# Fitting a minibinder to the strand edge of a DUF4348 domain

Let's begin with the surface we are covering. Our target, a DUF4348 domain-containing protein from Aquimarina, offers an exposed strand edge, with a helix on one side and a sheet face bearing aromatic and acidic residues on the other. Every structure and outcome here is a computational prediction, and none comes from an assay.

Here is the target: MRIQDCIKLAGIYCLLWITTSSCRSDISSEKHQAWEVFTKKIETGDVAYLLAHSLDTIDCVDCNQRADQQRFPAWLVYKNYRDRLYNKNELNNRSYTVYEDDSIVRISYEFQENIFRLEGWNRIYMFRKKNDTYWFEGMITIP

And here is our 64-residue starting binder: DEDEFVIDVYTRDPGATEAEVLRRLRAYASAMGFEAEDPYIEEVERLPDGATRWRARARKRRRR

The predicted pose of the binder on its target:
């Protein structure tokens, strides 16, 4: 079996249709897939994978033991606070928005407490894009 | 085009609607400091993992 032959054929097909400069669509699909993989690794506790794809210090607003601490060593978050970072029961089927600004990919989940008021918040997971690699920068919430 | 912007919304709820997606696009625009002009759904794609990708686009408009 020749995986390289399959890759070459798929590449030729993509080149034929990419002449319209629609690479951004493919990039968005890659971001969704990468996020699904990353969340699976959080769920299963694959700390080695998570650390290898994260900055040394990450934002985790819900990991705060004190009101003024928002950034934590990534290893500490993955050792002690994975469920505060990502809870499958809360997020597994929840809709989210993917957008990119200044080389940071953001995955945003909306939370609302009252449908008649804007008393909700957004939980935003951030990845810095360097070349073809995404590095997890953390999770924040904004009103 | 520098006066256009796009977002992707991923849903798994079969009850998801265009109106909800466009609301998210307008919320994004407002958070970035502008309004969405002529927003529309550019593409809807069912993905192999069961999620639906909604690509929404609009033009940027200065706040009045």
């Amino acid at each position: 079996m020749r995986i390289q032959d399959c890759i070459k054929l798929a590449g030729i097909y993509c080149l034929l249709w990419i002449t319209t400069s629609s690479c951004r669509s493919d990039i968005s699909s890659e971001k969704h897939q990468a996020w699904e993989v990353f969340t699976k690794k959080i769920e299963t506790g694959d700390v080695a994978y998570l650390l290898a794809h994260s900055l040394d210090t990450i934002d985790c607003v819900d990991c705060n033991q004190r009101a003024d601490q928002q950034r934590f060593p990534a290893w500490l978050v993955y050792k002690n606070y994975r469920d505060r970072l990502y809870n499958k029961n809360e997020l597994n089927n929840r809709s989210y928005t993917v957008y990119e600004d200044d080389s940071i990919v953001r995955i945003s989940y909306e939370f609302q407490e009252n449908i008649f008021r804007l008393e909700g918040w957004n939980r935003i997971y951030m990845f810095r894009k360097k070349n073809d690699t995404y590095w997890f920068e953390g999770m924040i919430t904004i009103p | 085009d520098e006066d256009e912007f796009v977002i992707d919304v991923y849903t798994r709820d079969p009850g998801a609607t265009e109106a909800e997606v466009l609301r998210r696009l307008r919320a994004y625009a407002s958070a970035m400091g502008f309004e969405a002009e002529d927003p529309y759904i550019e593409e809807v794609e069912r993905l192999p993992d069961g999620a639906t990708r909604w690509r929404a686009r609009a033009r940027k408009r200065r706040r009045r």

The binder's first strand runs along that edge, its Asp8 and Tyr10 pairing backbone to backbone with target Val98 and Tyr96. Its helix lies over the sheet, near target Tyr99 and Glu110. This is our first working design. Each candidate mutates the binder, and replaces the working design only if predicted to bind better.

## 1. R12S, E20Q and R24F

The predicted verdict on R12S, E20Q and R24F: binding is much worse. In the binder's loop, serine cannot keep Arg12's salt bridge to target Glu36. In its helix, Phe24 spreads across target Ser95, Tyr96, Thr97 and Glu110, position 20 still has no steady partner, and the pose shifts. Notice that broader contact guarantees nothing.

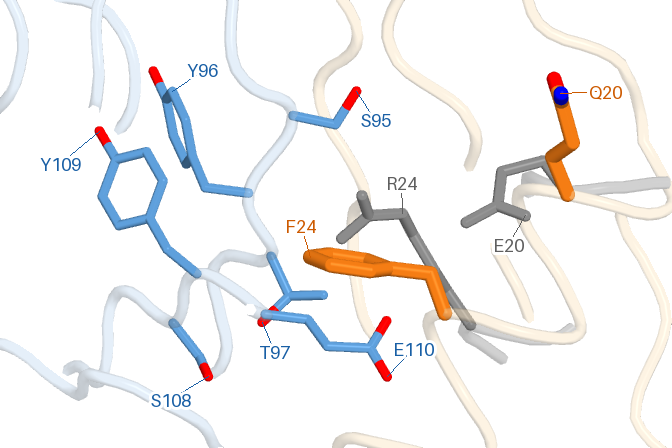
R24F and E20Q near target Ser95, Tyr96, Thr97 and Glu110, with old side chains gray, new ones orange and target residues blue. Dashes in these pictures mark polar contacts in a single prediction; a bond that most other predictions lack is treated as absent in the text.

## 2. D8L, R23F and R24Q

As for D8L, R23F and R24Q, predicted binding suffers. Binder Leu8 keeps the strand pairing but drops a hydrogen bond to target Ser28. Phe23 trades a salt bridge with target Glu110 for contact with Gln112, while Gln24 leaves that glutamate to bond with target Ser95. Taking both arginines away from an acidic partner may be costly.

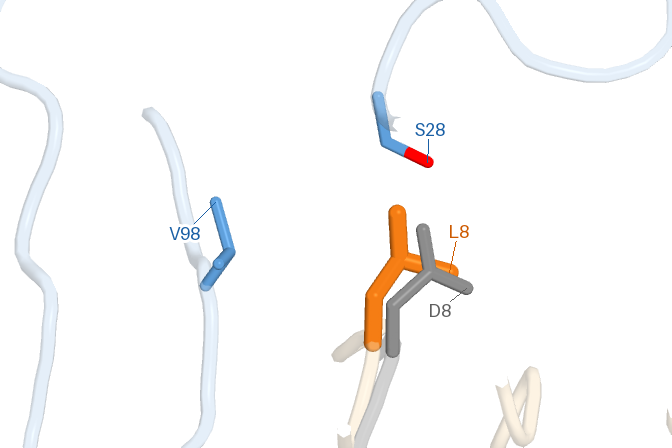
D8L beside target Ser28 and Val98.

## 3. Y10E, M32I and R53Q

Relative to the working design, Y10E, M32I and R53Q make a poorer predicted binder. Glu10 gains a salt bridge to target Lys31, but the strand slips: binder positions 10 and 8 now pair with target Val98 and Glu100. Ile32 meets target Arg106, and Gln53 has no steady partner. Perhaps the lost ring helps hold the strand in register.

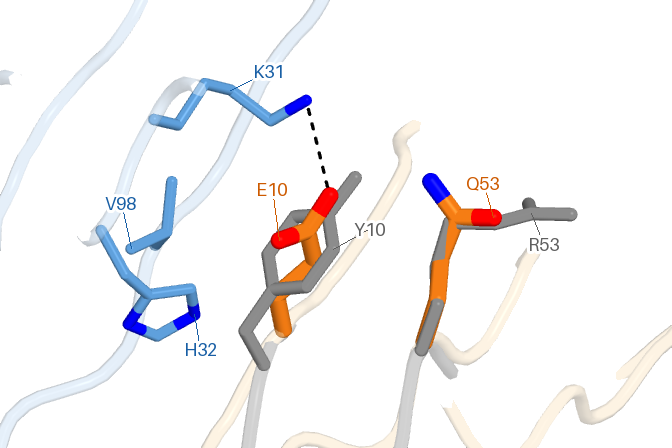
Y10E and R53Q with target Lys31, His32 and Val98, the old binder overlaid on the new pose.

## 4. V9E, R12Q and R55I

With V9E, R12Q and R55I, the modelled hold loosens sharply. No reliable placement emerges, so we can only ask what is at stake: Val9 against target Thr97, Arg12's salt bridge to target Glu36, and Arg55's hydrogen bond to target Ser28. Any of them could matter.

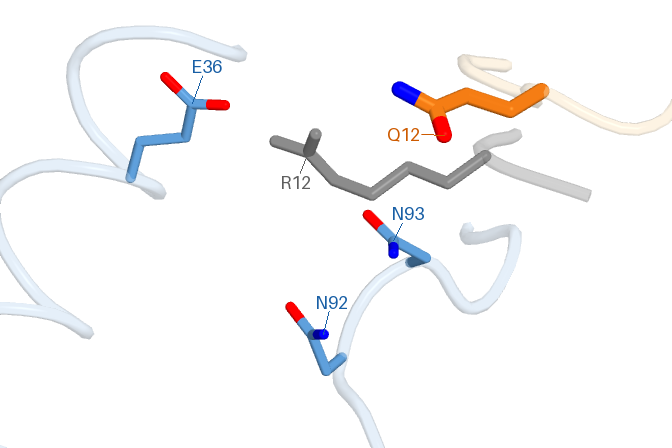
R12Q near target Glu36, Asn92 and Asn93.

## 5. Y10F, Y28R and M32W

Through Y10F, Y28R and M32W, the predicted interaction is reinforced. Phe10 gives up a hydrogen bond to the backbone of target Ser28 but stays nestled against His32, Tyr96 and Val98. Arg28 keeps the contact with target Tyr99 and adds a hydrogen bond. Where Met32 only grazes target Asp101, the larger Trp32 bonds to it and leans on Tyr99. We cannot divide the credit, and all three go forward.

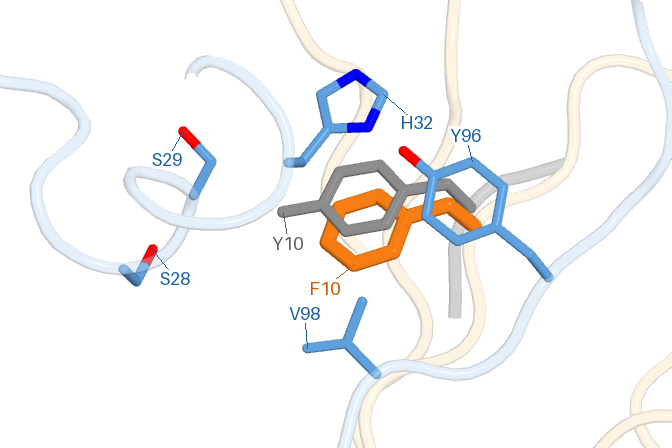
Y10F among target Ser28, His32, Tyr96 and Val98.

## 6. F10L, R28Y and W32F

For F10L, R28Y and W32F, the computed verdict is far weaker binding. The smaller Leu10 no longer reaches target Val98, and Tyr28 lacks the hydrogen bond to target Tyr99. As the pose shifts, Phe32, with no side-chain donor, leaves target Tyr99 and Asp101 for Arg106 and Ile142. Both strand and helix seem less well seated.

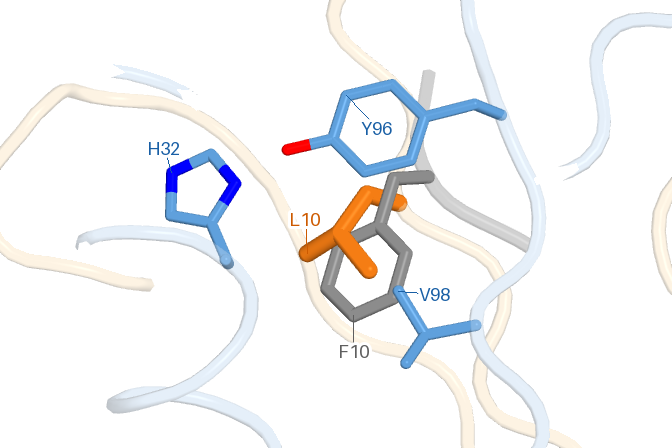
F10L with target His32, Tyr96 and Val98.

## 7. R24Y, P48M and R53M

When it comes to R24Y, P48M and R53M, predicted binding suffers badly, and the binder's position becomes uncertain. In the working design, Arg24 forms a salt bridge with target Glu110, Arg53 bonds to target Ser28, and the binder's Pro48 has no lasting contact. Losing the charge at 24 is one plausible cause.

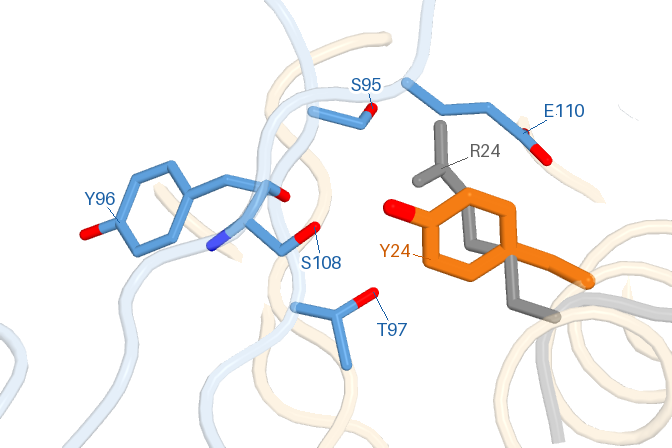
R24Y near target Ser95, Thr97 and Glu110, the variant overlaid on the earlier design's pose.

## 8. F10Y and R12E

Against the working design, F10Y and R12E give a far poorer predicted binder. Tyr10 keeps the phenylalanine's contacts, so suspicion falls on the binder's loop. There Glu12 loses the salt bridge to target Glu36 and only brushes Asn93. An acid is probably unwelcome near that glutamate.

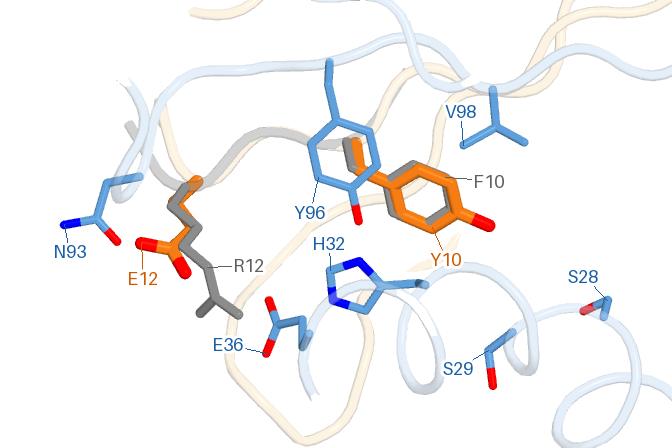
F10Y and R12E with target His32, Glu36, Asn93 and Tyr96.

## 9. A27R

With A27R, the predicted grip loosens. Ala27, in the binder's helix, has no steady partner, whereas arginine forms a salt bridge with target Glu110 and a hydrogen bond to the backbone of target Gly120. That looks attractive, and the contacts do not explain the result.

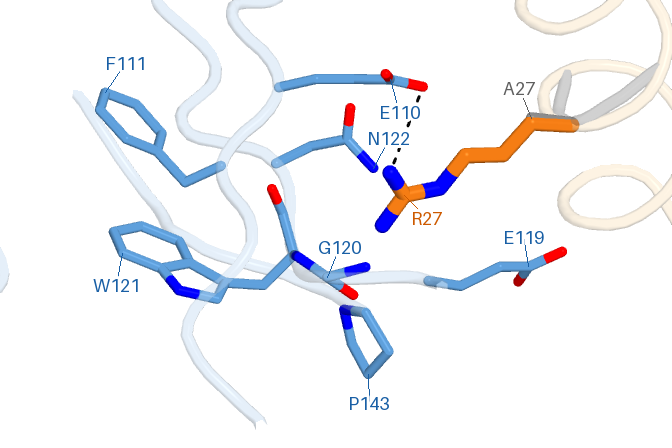
A27R near target Glu110 and Gly120, the old binder overlaid on the new pose.

## 10. R53Q

Owing to R53Q, the modelled interaction is strengthened, and we keep the mutation. On the binder's fourth strand, glutamine rests against target Ser28 in place of arginine's hydrogen bond. Elsewhere, binder Thr11 and Arg24 gain hydrogen bonds to target Ser95 and Thr97. The benefit may be indirect, with a shorter, neutral side chain letting the interface settle.

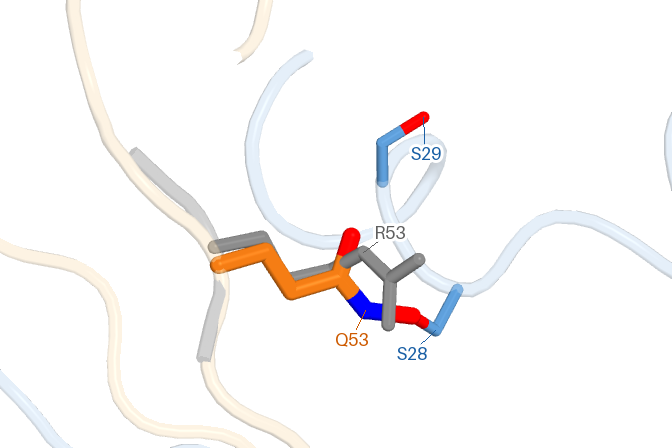
R53Q beside target Ser28 and Ser29.

## 11. R24H and D49E

The verdict on R24H and D49E: predicted binding falls steeply. His24 still touches target Thr97 and Glu110, though its hydrogen bond goes to the latter. In a binder loop, Glu49 loses the bond to target His32 and brings its negative charge near Glu36. Binder Arg28 also lets go of target Tyr99. Even an acid-for-acid swap may misplace a charge.

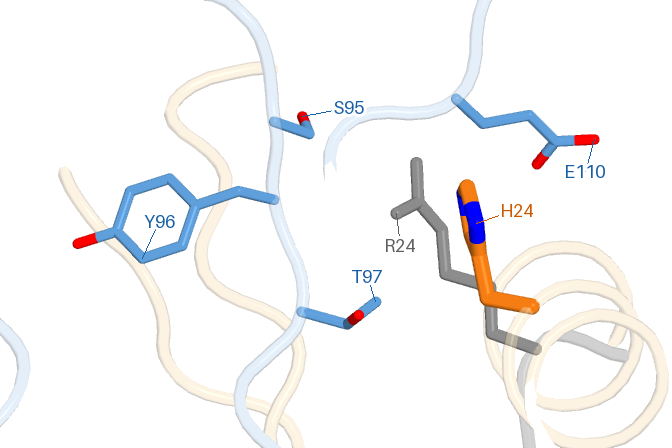
R24H with target Ser95, Tyr96, Thr97 and Glu110.

## 12. A29L and W32K

On the matter of A29L and W32K, predicted binding improves. Lys32 exchanges tryptophan's packing and hydrogen bond for a salt bridge with target Asp101. Binder Phe5 gains contact with target Tyr99, while Arg28 loses its hydrogen bond there. Charge pairing is a tempting explanation, but Leu29, despite having no steady target contact, could contribute within the binder's helix. Both go forward.

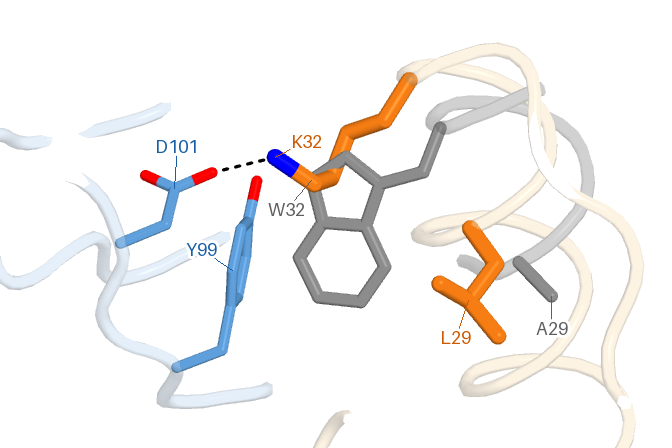
W32K and A29L with target Tyr99 and Asp101.

## 13. D8L

Compared with the working design, D8L makes a much poorer predicted binder, with no trustworthy pose. Asp8's only steady contact here is its backbone pairing with target Val98, which leucine retains in candidate 2. So the contacts leave this large loss unexplained.

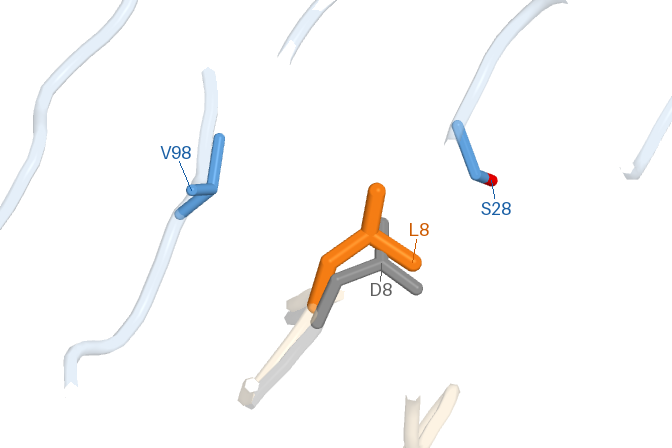
D8L near target Ser28 and Val98, the variant overlaid on the earlier design's pose.

## 14. F5L, R23N and R24L

With F5L, R23N and R24L, the computed hold slackens greatly. Leu5 loses touch with target Tyr99, Asn23 lacks the salt bridge to target Glu110, and Leu24's side chain cannot hydrogen-bond to target Thr97. Binder Arg12 also leaves target Asn93. As in candidate 2, neutral replacements for the paired arginines appear to suit this patch poorly.

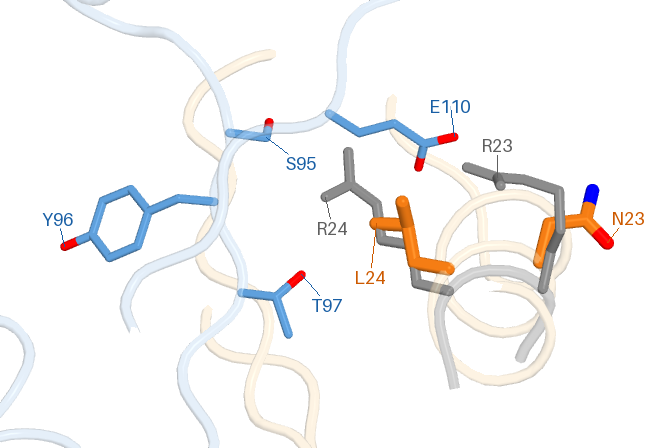
R24L and R23N near target Thr97 and Glu110.

## 15. F10Y and A58F

For F10Y and A58F, the predicted verdict is much weaker binding, with no dependable placement. Tyrosine at binder position 10 fits against target His32, Tyr96 and Val98 in earlier designs. Ala58, on the binder's fourth strand, has no steady target contact, so a bulky ring there might disturb the binder's own fold. That remains a guess.

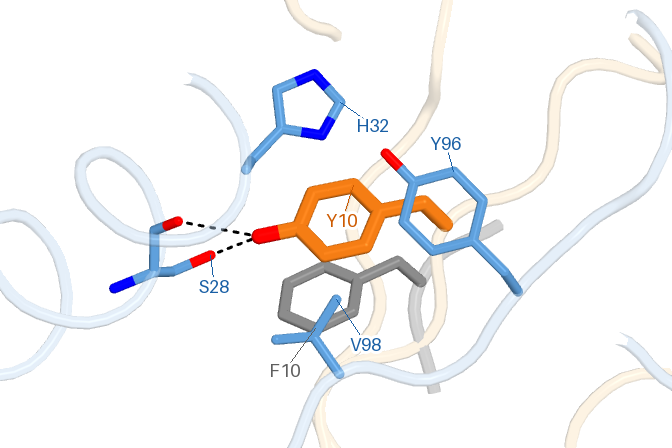
F10Y with target Ser28, His32, Tyr96 and Val98.

## 16. F10I, R28E and Q53D

As for F10I, R28E and Q53D, modelled binding suffers heavily. Glu28 hydrogen-bonds to target Tyr99 and Ser108 rather than Asn122, and Asp53 keeps the bond to target Ser28. But Ile10 loses target Ser28 and Val98, and its binder neighbors Val9, Thr11 and Arg12 all shed contacts. This again hints that the ring steadies the strand.

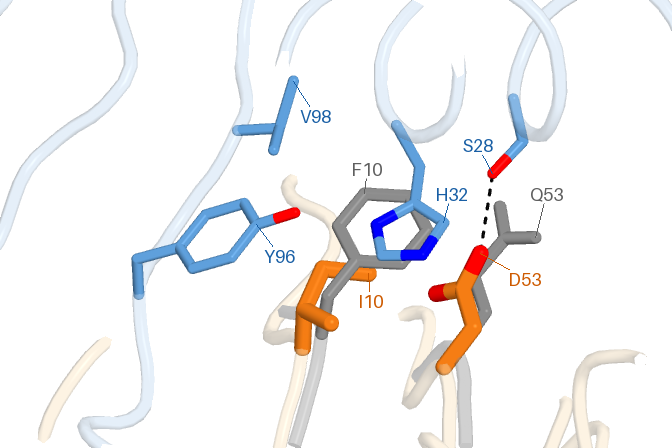
F10I and Q53D among target Ser28, His32, Tyr96 and Val98.

## 17. F10Y and K32F

After F10Y and K32F, the predicted interaction is essentially undisturbed. Tyr10 hydrogen-bonds to the backbone of target Ser28, and Phe32 replaces the salt bridge with packing against target Tyr99 and Asp101. The mutations may each be neutral, or they may cancel. The working design stays as it is.

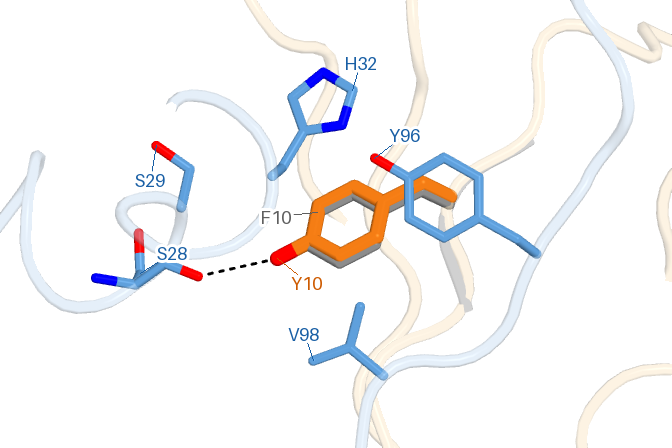
F10Y beside target Ser28, Ser29, His32, Tyr96 and Val98.

## What this target wants from a binder

The best design is candidate 12, carrying Y10F, Y28R, A29L, M32K and R53Q relative to the start. It is predicted to bind far better than the starting binder, with a confidently modelled interface.

Here is its sequence: DEDEFVIDVFTRDPGATEAEVLRRLRARLSAKGFEAEDPYIEEVERLPDGATQWRARARKRRRR

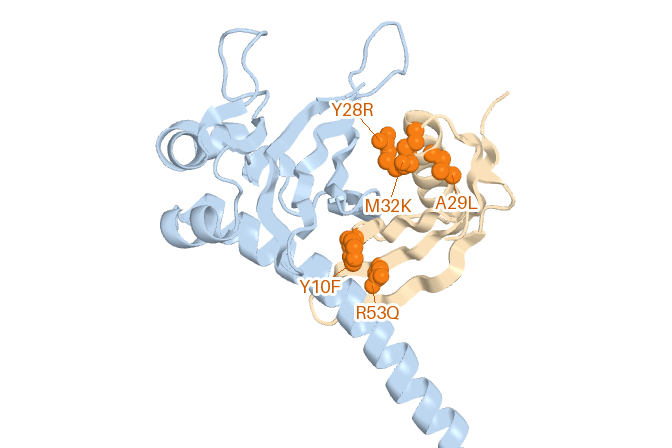
The whole final complex, with the target pale blue, the binder pale orange and side chains that differ from the start as orange spheres.

So what do the predictions favor? Remember that most mutations come in groups, so much of this is inference. First, they favor a binder strand paired with target Tyr96 and Val98, with an aromatic ring at binder position 10 reaching target His32. Phenylalanine serves, and tyrosine can fit too. Nearby on the binder, they favor keeping Asp8 and Arg12, the latter meeting target Glu36 in earlier designs and bonding to Asn93 in the final one.

Second, they favor a positively charged helix face: Arg23 and Arg24 by target Glu110 and Thr97, Arg28 by target Tyr99 and Asn122, and Lys32 at target Asp101, although a ring can also serve at 32. Toward the target's helix, they favor polar partners, with binder Asp49 at target His32, and binder Gln53 and Arg55 at target Ser28.

Finally, they argue against leucine at binder position 8 and arginine at 27, each tested alone, and more tentatively against losing the ring at 10, replacing Arg12 or Arg24, or adding bulk at 58. Positive charge appears to help only in particular places: at 53, the predictions prefer neutral glutamine to arginine.